Fitting an antibody to the surface of YoeB

A protein surface that mixes hydrophobic and charged side chains poses a double problem. A binder must cover the hydrophobic groups while giving their polar neighbours either a partner or continued access to water. The site considered here, on the putative bacterial mRNA interferase YoeB, is of this kind: its helical portion carries leucine, isoleucine and tryptophan among lysine, histidine and aspartate, with a short strand and loops alongside.

The target sequence is: MEIVFLPKANDDLDFWKKSGNSIVQKKIHSLLLAISDSPFEGIGKPEPLKYNLTGKWSRRINSEHRIIYAVSEIEQIIKIYSLRGHYN

The starting binder is an antibody Fv: VH: EVQLVESGGGLVKPGGSLRLSCAASGFILSKYDMHWVRQTPEKRLEWVATISKFFDLPYFPDSVKGRFTISRDNAKNSLYLQMNSLRAEDTAVYYCARQAYSRVGGLYRYLFVWGQGTTVTVSS VL: DIVMTQTPLSLSVTPGQPASISCKSSQRLKPAMGNYNLNWYLQKPGQSPQLLIYYASSRASGVPDRFSGSGSGTDFTLKISRVEAEDVGVYYCMQYQNLPWTFGGGTKVEIK

Predicted structure:
């Protein structure tokens, strides 16, 4: 399924690129592949979010950071909202 | 028009080095995953290297890991494959290839556009 | 590594007749949202490879509808309903589910 990065997610990718943190970069890449292949299961403890984030999911990058995303079955795309911070 | 043109192939002795280049036109190279694939004299295709648009992370099969490096120069819109410690089994036509059509922020992994290839011969 | 095995190694076809090419993976390929990470490529004589089929069954832009892909699990098939002279060349399957990405050994299609 196609992954689309929303504006904040693009900014977060640029932040991680400039950081030079290869451990986090490698983790993000593996999580994006896993989300693309199986958006609701797999590595990173996929978790449905609640309250103002209902309809979105998270995957764990590390203790501090998450990937926040949603699946559009109609459009057959996965929207990435954030790759930085916790429940942002 | 999207085009990929490889160069830098040639004859080299075992243990030698070569640097292959791939000039891209008609698209912005840094927005795509880029790949090197080689075709042996027996006509087998082998994936050789990938550079991800995400953080320029490089990937290699074990057969070339530690001997080959991949890089790109976004200002020149060009992709490079540095090949060191070359062996006879590295003899092949080397193609650069771009991933499939990339929508804004899209993640595609299959090879869509291939160059014309450059020939590397490793022989005593 | 996932080994991709193609059969037959070569195929001689009378023009207008069907052709069928098999590609078997050494490990089960799992669908991602209904899509298998398996492609088919054609390398015409003197040319570089070109994409025919992606996701096991989707035709790339500009590919005639006489080409069709199918399969699941470990068994995948490319069919050409009516072979034409322009279809000669070597056909390759490729899996991109797991690194390293691996190709089948190729199937040469010729006109007899």
């Amino acid at each position: 399924m196609e992954i689309v990065f929303l504006p904040k997610a693009n900014d977060d990718l640029d932040f991680w690129k400039k950081s030079g943190n290869s451990i986090v970069q490698k983790k993000i890449h593996s999580l994006l592949l896993a989300i693309s292949d199986s958006p609701f299961e797999g590595i990173g403890k996929p978790e449905p979010l609640k309250y103002n984030l209902t309809g979105k999911w998270s995957r764990r990058i590390n203790s501090e950071h998450r990937i926040i995303y949603a699946v559009s079955e109609i459009e057959q795309i996965i929207k990435i909202y954030s790759l930085r911070g916790h429940y942002n | 028009e999207v085009q990929l043109v490889e160069s830098g192939g040639g004859l080299v002795k075992p243990g030698g080095s070569l640097r292959l280049s791939c000039a891209a036109s008609g698209f912005i190279l840094s927005k795509y995953d880029m790949h090197w694939v080689r075709q042996t004299p027996e006509k087998r295709l082998e994936w050789v290297a990938t550079i991800s648009k995400f953080f320029d992370l490089p990937y290699f099969p074990d057969s070339v890991k530690g001997r080959f490096t991949i890089s790109r120069d976004n200002a020149k819109n060009s992709l490079y494959l540095q090949m060191n410690s070359l062996r006879a089994e590295d003899t092949a036509v080397y193609y650069c290839a771009r991933q499939a059509y990339s929508r804004v922020g899209g993640l595609y992994r299959y090879l869509f556009v291939w160059g014309q290839g450059t020939t590397v011969t490793v022989s005593s | 590594d996932i080994v991709m095995t193609q059969t037959p190694l070569s195929l001689s076809v009378t023009p207008g007749q069907p052709a069928s090419i098999s590609c078997k993976s050494s490990q089960r390929l799992k669908p991602a949202m209904g899509n298998y990470n398996l492609n088919w490529y054609l390398q015409k004589p003197g040319q570089s490879p070109q994409l025919l089929i992606y996701y096991a069954s989707s035709r790339a832009s500009g590919v005639p509808d006489r080409f069709s892909g199918s399969g699941s699990g470990t068994d995948f098939t490319l069919k050409i309903s009516r072979v034409e002279a322009e279809d000669v060349g070597v056909y390759y399957c490729m899996q991109y589910q797991n690194l390293p990405w691996t190709f089948g050994g190729g199937t040469k299609v010729e006109i007899k």

Residues are numbered sequentially along each chain, without an antibody numbering scheme. All structures and binding outcomes described here are computed predictions, not measurements.

In the starting complex, heavy-chain CDR-H2 lies against the helical surface through Phe54, Phe55, Leu57 and Tyr59. In CDR-H3, heavy-chain Leu107 and Tyr108 meet the target's N-terminal segment, and Arg109 pairs with target Asp37. Light-chain Ala32 also rests on that aspartate, while light-chain Met33 contacts target Met1 and Pro39. Each candidate is made from, and compared with, the best design so far, called the template.

Introduced into the binder, heavy-chain Y108L gives a predicted affinity that is essentially conserved. Tyr108 lies against target Glu2 and hydrogen bonds to it, whereas leucine finds no lasting contact. Neighbouring heavy-chain Leu107 also loses touch with target Leu32. These interactions apparently contribute little on balance, and the template stays as it is.

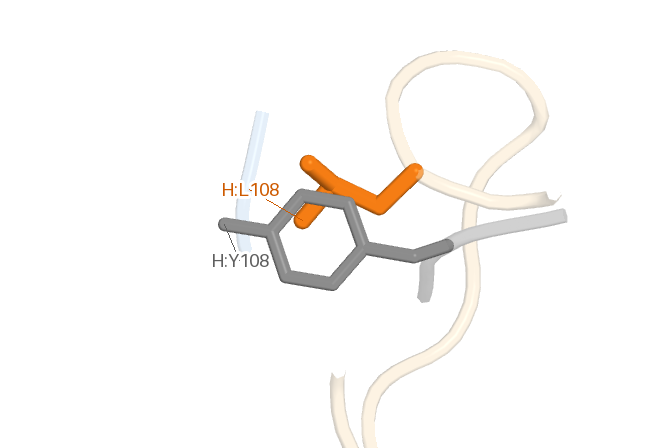
Heavy-chain Y108L, with the old side chain in gray and the new in orange; target residues are blue in close-ups, but none is near enough to appear here. The close-ups each come from a single predicted structure, whose polar contacts are dashed; the description keeps to bonds found in a majority of the models.

The modelled complex suggests that heavy-chain R109Y greatly loosens binding relative to the template. Arg109 lies against target Leu33 and forms a salt bridge with Asp37, serving a hydrophobic and a charged neighbour at once. With tyrosine, no reliable binding arrangement emerges. A ring can offer packing but no positive charge, which probably explains the loss.

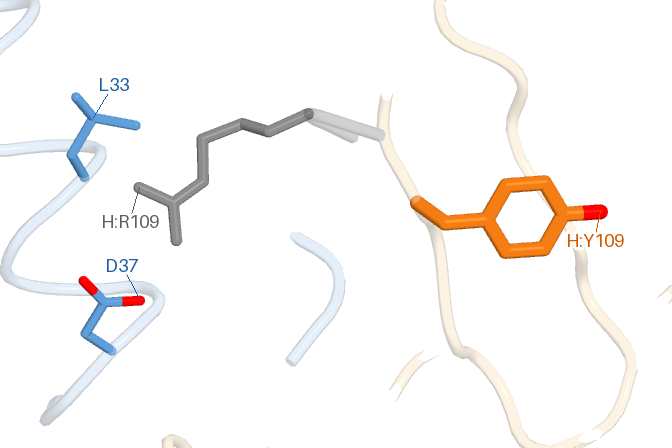
Heavy-chain R109Y, overlaid on the template's pose beside target Leu33 and Asp37.

For heavy-chain R109Q, the predicted affinity is classed as severely compromised. Again the binder cannot be placed with confidence. Glutamine can donate hydrogen bonds, but it is shorter than arginine and neutral. Together, the two substitutions suggest that polarity alone is insufficient opposite target Asp37, and Arg109 is retained.

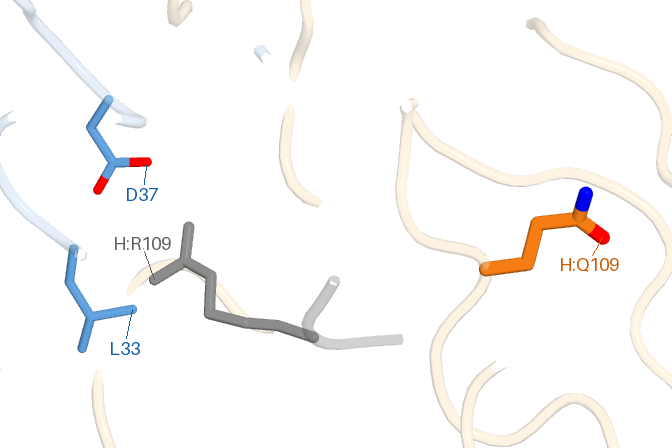
Heavy-chain R109Q, overlaid on the template's pose beside target Leu33 and Asp37.

According to the prediction, heavy-chain F54L makes the binder better at holding the target. Phenylalanine contacts target Phe5 and Leu13, while leucine settles against His29 instead. The contact between heavy-chain Leu107 and target Leu32 is lost, so the gain does not simply follow from added contacts. The smaller, branched side chain may let CDR-H2 sit more comfortably on the helical surface. This candidate becomes the template.

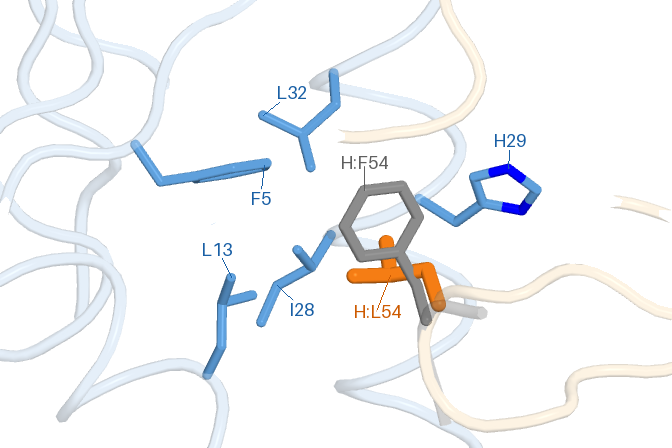
Heavy-chain F54L among target Phe5, Leu13, Ile28, His29 and Leu32.

With heavy-chain G105K introduced, the computed affinity falls. Gly105, in CDR-H3, has no persistent target contact, and the lysine gains a main-chain hydrogen bond with the backbone of target Met1. The contacts therefore do not explain the decline. Glycine may permit a loop shape that lysine strains, and it stays in the template.

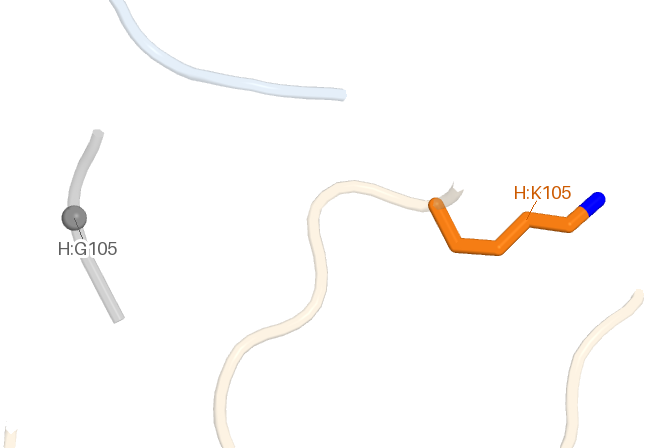
Heavy-chain G105K, with the old binder overlaid on the new pose and no target residue close enough to draw.

Placed in CDR-L1, light-chain P31N leaves the predicted affinity about where it was. Proline makes no steady contact, and asparagine only grazes target Asp37, while light-chain Ala32 loses its packing on the same residue. One minor contact seems to be traded for another, and the mutation is not carried forward.

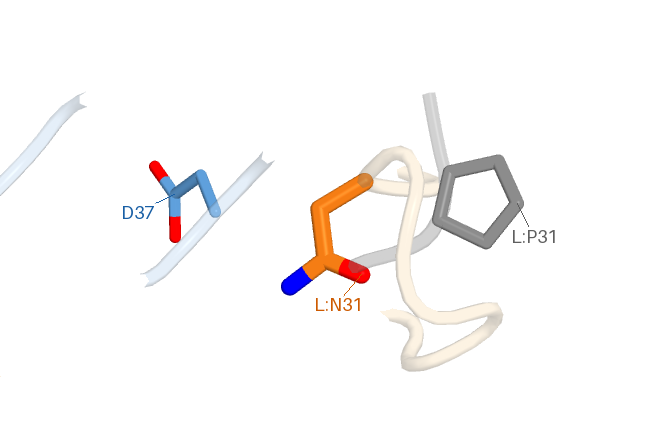
Light-chain P31N near target Asp37.

The modelled complex suggests that heavy-chain P58R+R103Y does not appreciably change binding. Position 58 brushes target Lys26 as either proline or arginine. At position 103, packing and a salt bridge with target Glu2 give way to tyrosine packing on Phe5, and light-chain Met33 loses contact with target Met1. The two mutations could each be neutral or could offset one another. Neither enters the template.

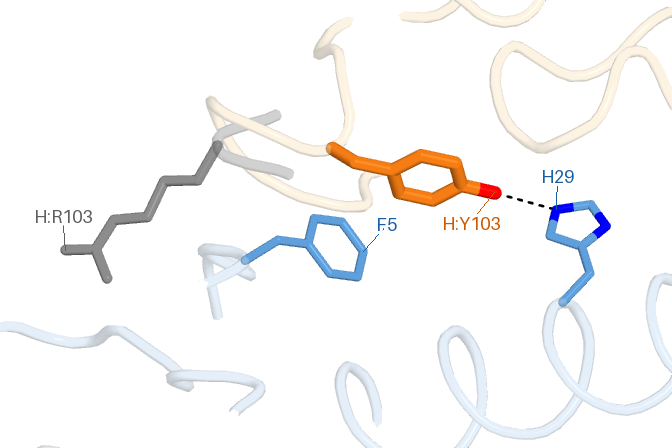
Heavy-chain R103Y with target Phe5 and His29, the old binder overlaid on the new pose.

For light-chain N37H, the predicted affinity is classed as improved. This CDR-L1 asparagine scarcely reaches target Asp37, whereas histidine forms a hydrogen bond with it. The imidazole ring probably places a donor where the shorter amide cannot, giving the carboxylate another partner besides heavy-chain Arg109. The mutation joins heavy-chain F54L in the template.

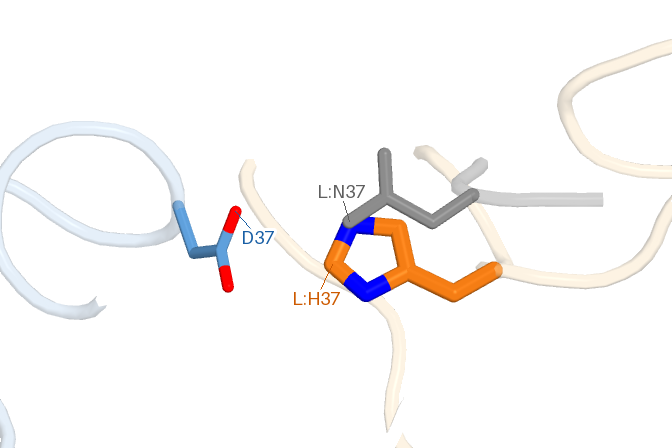
Light-chain N37H beside target Asp37.

According to the prediction, heavy-chain F55I makes the binder far worse at holding the target. Phe55 nestles among target Leu13, Trp16, Lys17, Gln25 and Ile28, and the isoleucine candidate has no dependable docking position. Hydrophobicity alone seems insufficient here: a short, β-branched side chain probably cannot span the surface that a flat ring covers. Phe55 is kept.

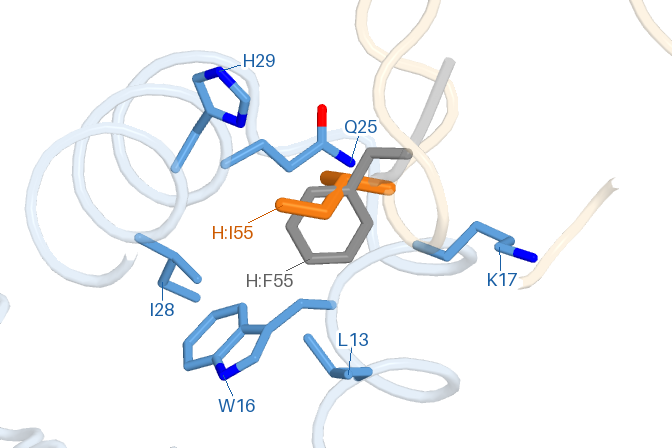
Heavy-chain F55I among target Leu13, Trp16, Lys17, Gln25, Ile28 and His29.

With light-chain A32H in place, the expected affinity drops. Histidine rests on target Asp37 just as alanine does, but adjacent light-chain Met33 loses the backbone-to-backbone hydrogen bond that it makes with Asp37 in the template. The larger side chain may shift the loop enough to break this bond. The candidate is set aside.

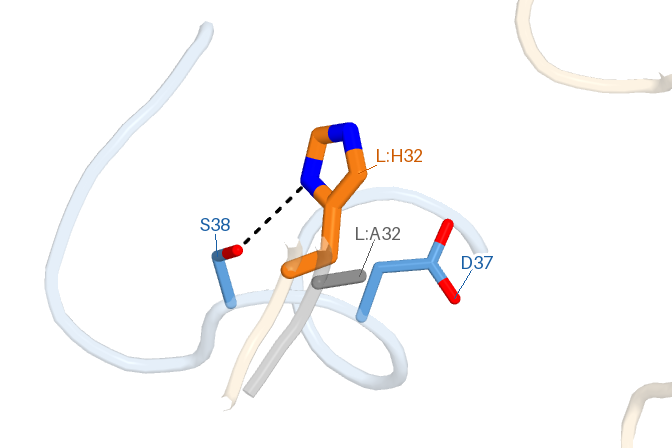
Light-chain A32H beside target Asp37 and Ser38.

Introduced at the same position, light-chain A32T gives a predicted affinity that is also compromised. Contact with target Asp37 persists, and the backbone hydrogen bond of light-chain Met33 again disappears. Two chemically different side chains, both larger than alanine, have the same effect, which points to limited space. Ala32 remains.

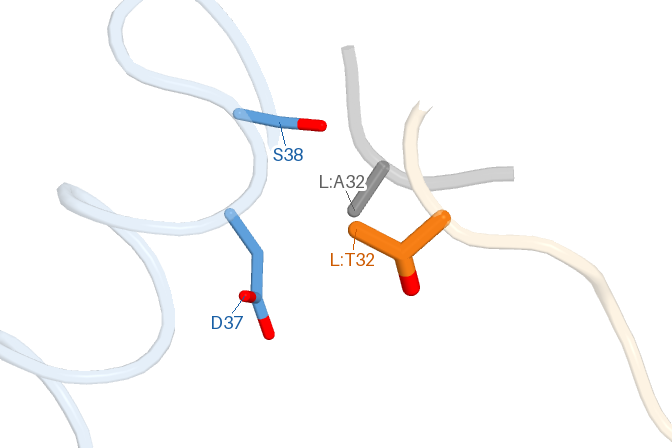
Light-chain A32T beside target Asp37 and Ser38.

Modelling suggests that heavy-chain S52R sharply loosens binding compared with the template. Ser52, in CDR-H2, makes only glancing contact with target His29, and with arginine the placement of the binder becomes uncertain. A long, charged side chain may crowd the histidine, around which heavy-chain Leu54, Leu57 and Tyr59 already gather. Serine is retained.

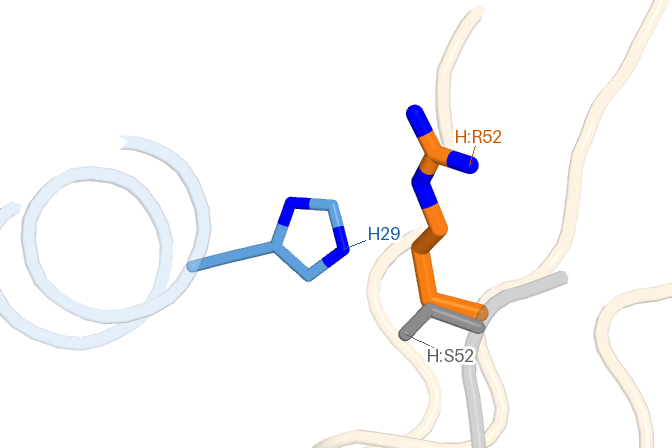
Heavy-chain S52R near target His29.

For heavy-chain R103E, the computed affinity is classed as essentially unaltered. In the current template, Arg103 only skims target Glu2 and Ile77. Glutamate lies against Glu2, bringing like charges together without an evident penalty, perhaps because water screens them. Charge at this position appears to matter little, and the template is unchanged.

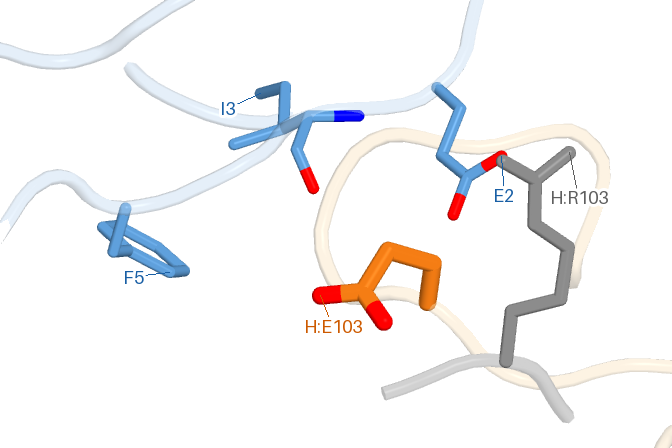
Heavy-chain R103E with target Glu2, Ile3 and Phe5, the old binder overlaid on the new pose.

The prediction is that heavy-chain L57Q leaves the binder much less able to hold the target. Leu57 packs against target Gln25, Lys26 and His29, whereas glutamine yields no trustworthy model of the complex. Although those target residues are polar, their methylene groups and ring face offer surfaces that probably suit a hydrocarbon better than an amide. Leucine stays.

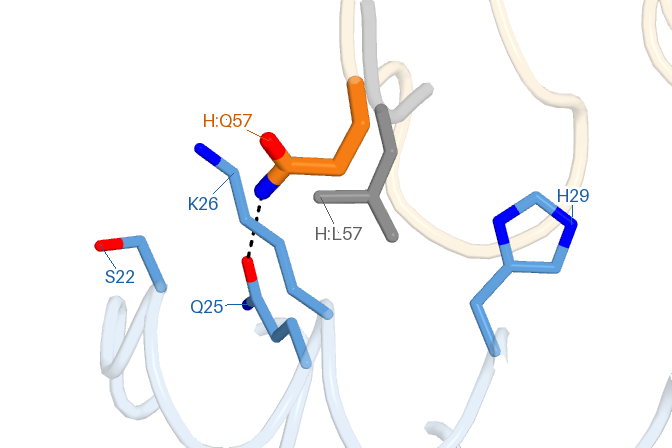
Heavy-chain L57Q among target Ser22, Gln25, Lys26 and His29.

With heavy-chain L107S + light-chain Y96S introduced, the predicted affinity rises greatly. In this template heavy-chain Leu107 again contacts target Leu32, while its serine replacement merely brushes target Ser36. Light-chain position 96, in CDR-L3, has no stable target contact before or after. New packing appears elsewhere, between heavy-chain Tyr59 and target Lys26 and between light-chain Met33 and target Asp37. Removing bulk may let the other loops seat more closely, although neither mutation can be credited separately. Both enter the template.

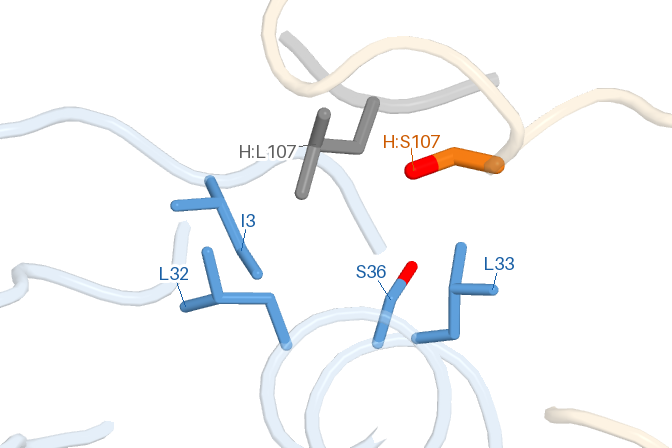
Heavy-chain L107S with target Ile3, Leu32, Leu33 and Ser36.

Introduced into CDR-H3, heavy-chain F112E gives a modelled affinity that is roughly conserved. Neither phenylalanine nor glutamate engages the target steadily, which may be why so large a chemical change has so little effect. The template keeps Phe112.

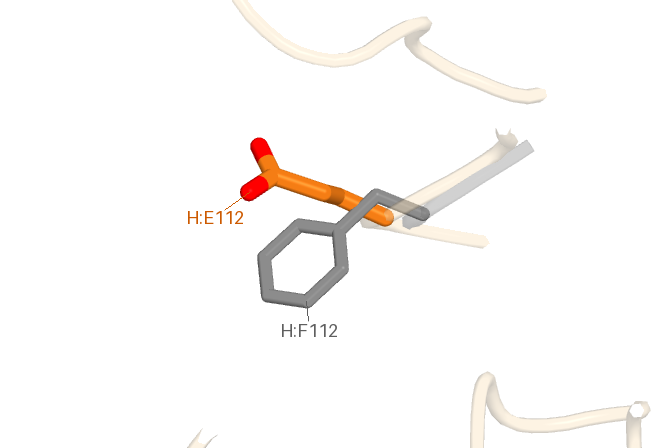
Heavy-chain F112E, with no target residue close enough to draw.

The modelled complex suggests that heavy-chain L57F greatly weakens binding relative to the template. Phenylalanine keeps leucine's contacts with target Gln25 and Lys26, but meets Ser22 in place of His29. Taken with the glutamine candidate, this implies that position 57 needs a particular shape as well as hydrophobicity. The mutation is not adopted.

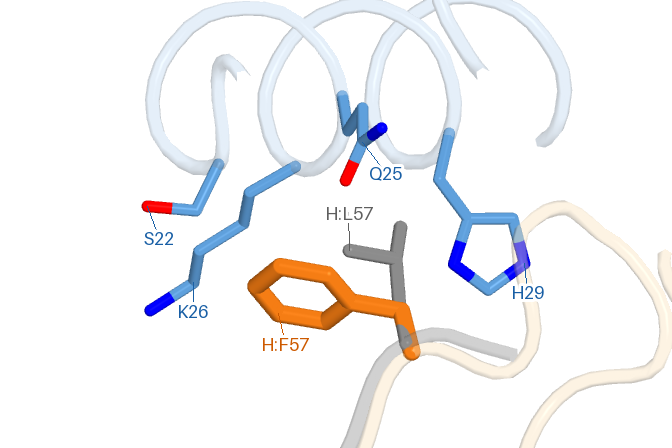
Heavy-chain L57F among target Ser22, Gln25, Lys26 and His29.

The best design of the series carries heavy-chain F54L+L107S and light-chain N37H+Y96S. It is predicted to bind far better than the starting Fv, and its interface is modelled with confidence.

Its sequence is: VH: EVQLVESGGGLVKPGGSLRLSCAASGFILSKYDMHWVRQTPEKRLEWVATISKLFDLPYFPDSVKGRFTISRDNAKNSLYLQMNSLRAEDTAVYYCARQAYSRVGGSYRYLFVWGQGTTVTVSS VL: DIVMTQTPLSLSVTPGQPASISCKSSQRLKPAMGNYHLNWYLQKPGQSPQLLIYYASSRASGVPDRFSGSGSGTDFTLKISRVEAEDVGVYYCMQSQNLPWTFGGGTKVEIK

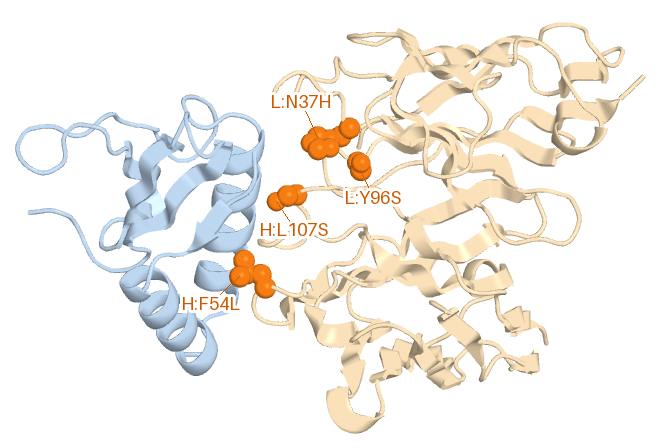
The whole final complex, with the target in pale blue, the binder in pale orange and the side chains that differ from the start as orange spheres.

Against this site, the predictions favor a binder with two main anchors. The first is a closely fitted, largely hydrophobic CDR-H2. Heavy-chain position 55 calls for an aromatic ring against target Leu13, Trp16 and Ile28, and positions 54 and 57 for leucines beside target His29. Heavy-chain Tyr59 hydrogen bonds to that histidine, and Pro58 adds a backbone hydrogen bond to target Lys26. The second anchor surrounds target Asp37, with a positive charge from heavy-chain Arg109, a hydrogen bond from light-chain His37, and a small light-chain Ala32 that appears to preserve the backbone bond made by its neighbour Met33. Heavy-chain Val104 supplies further packing on target Ile3 and Leu32.

The predictions also favor serines at heavy-chain 107 and light-chain 96, taken as a pair, and glycine over lysine at heavy-chain 105. They are largely indifferent to the substitutions tried at heavy-chain 103, 108 and 112 and light-chain 31. They argue against removing the charge at heavy-chain 109, exchanging the ring at 55 for isoleucine, placing an amide or a ring at 57, or adding bulk at heavy-chain 52 or light-chain 32.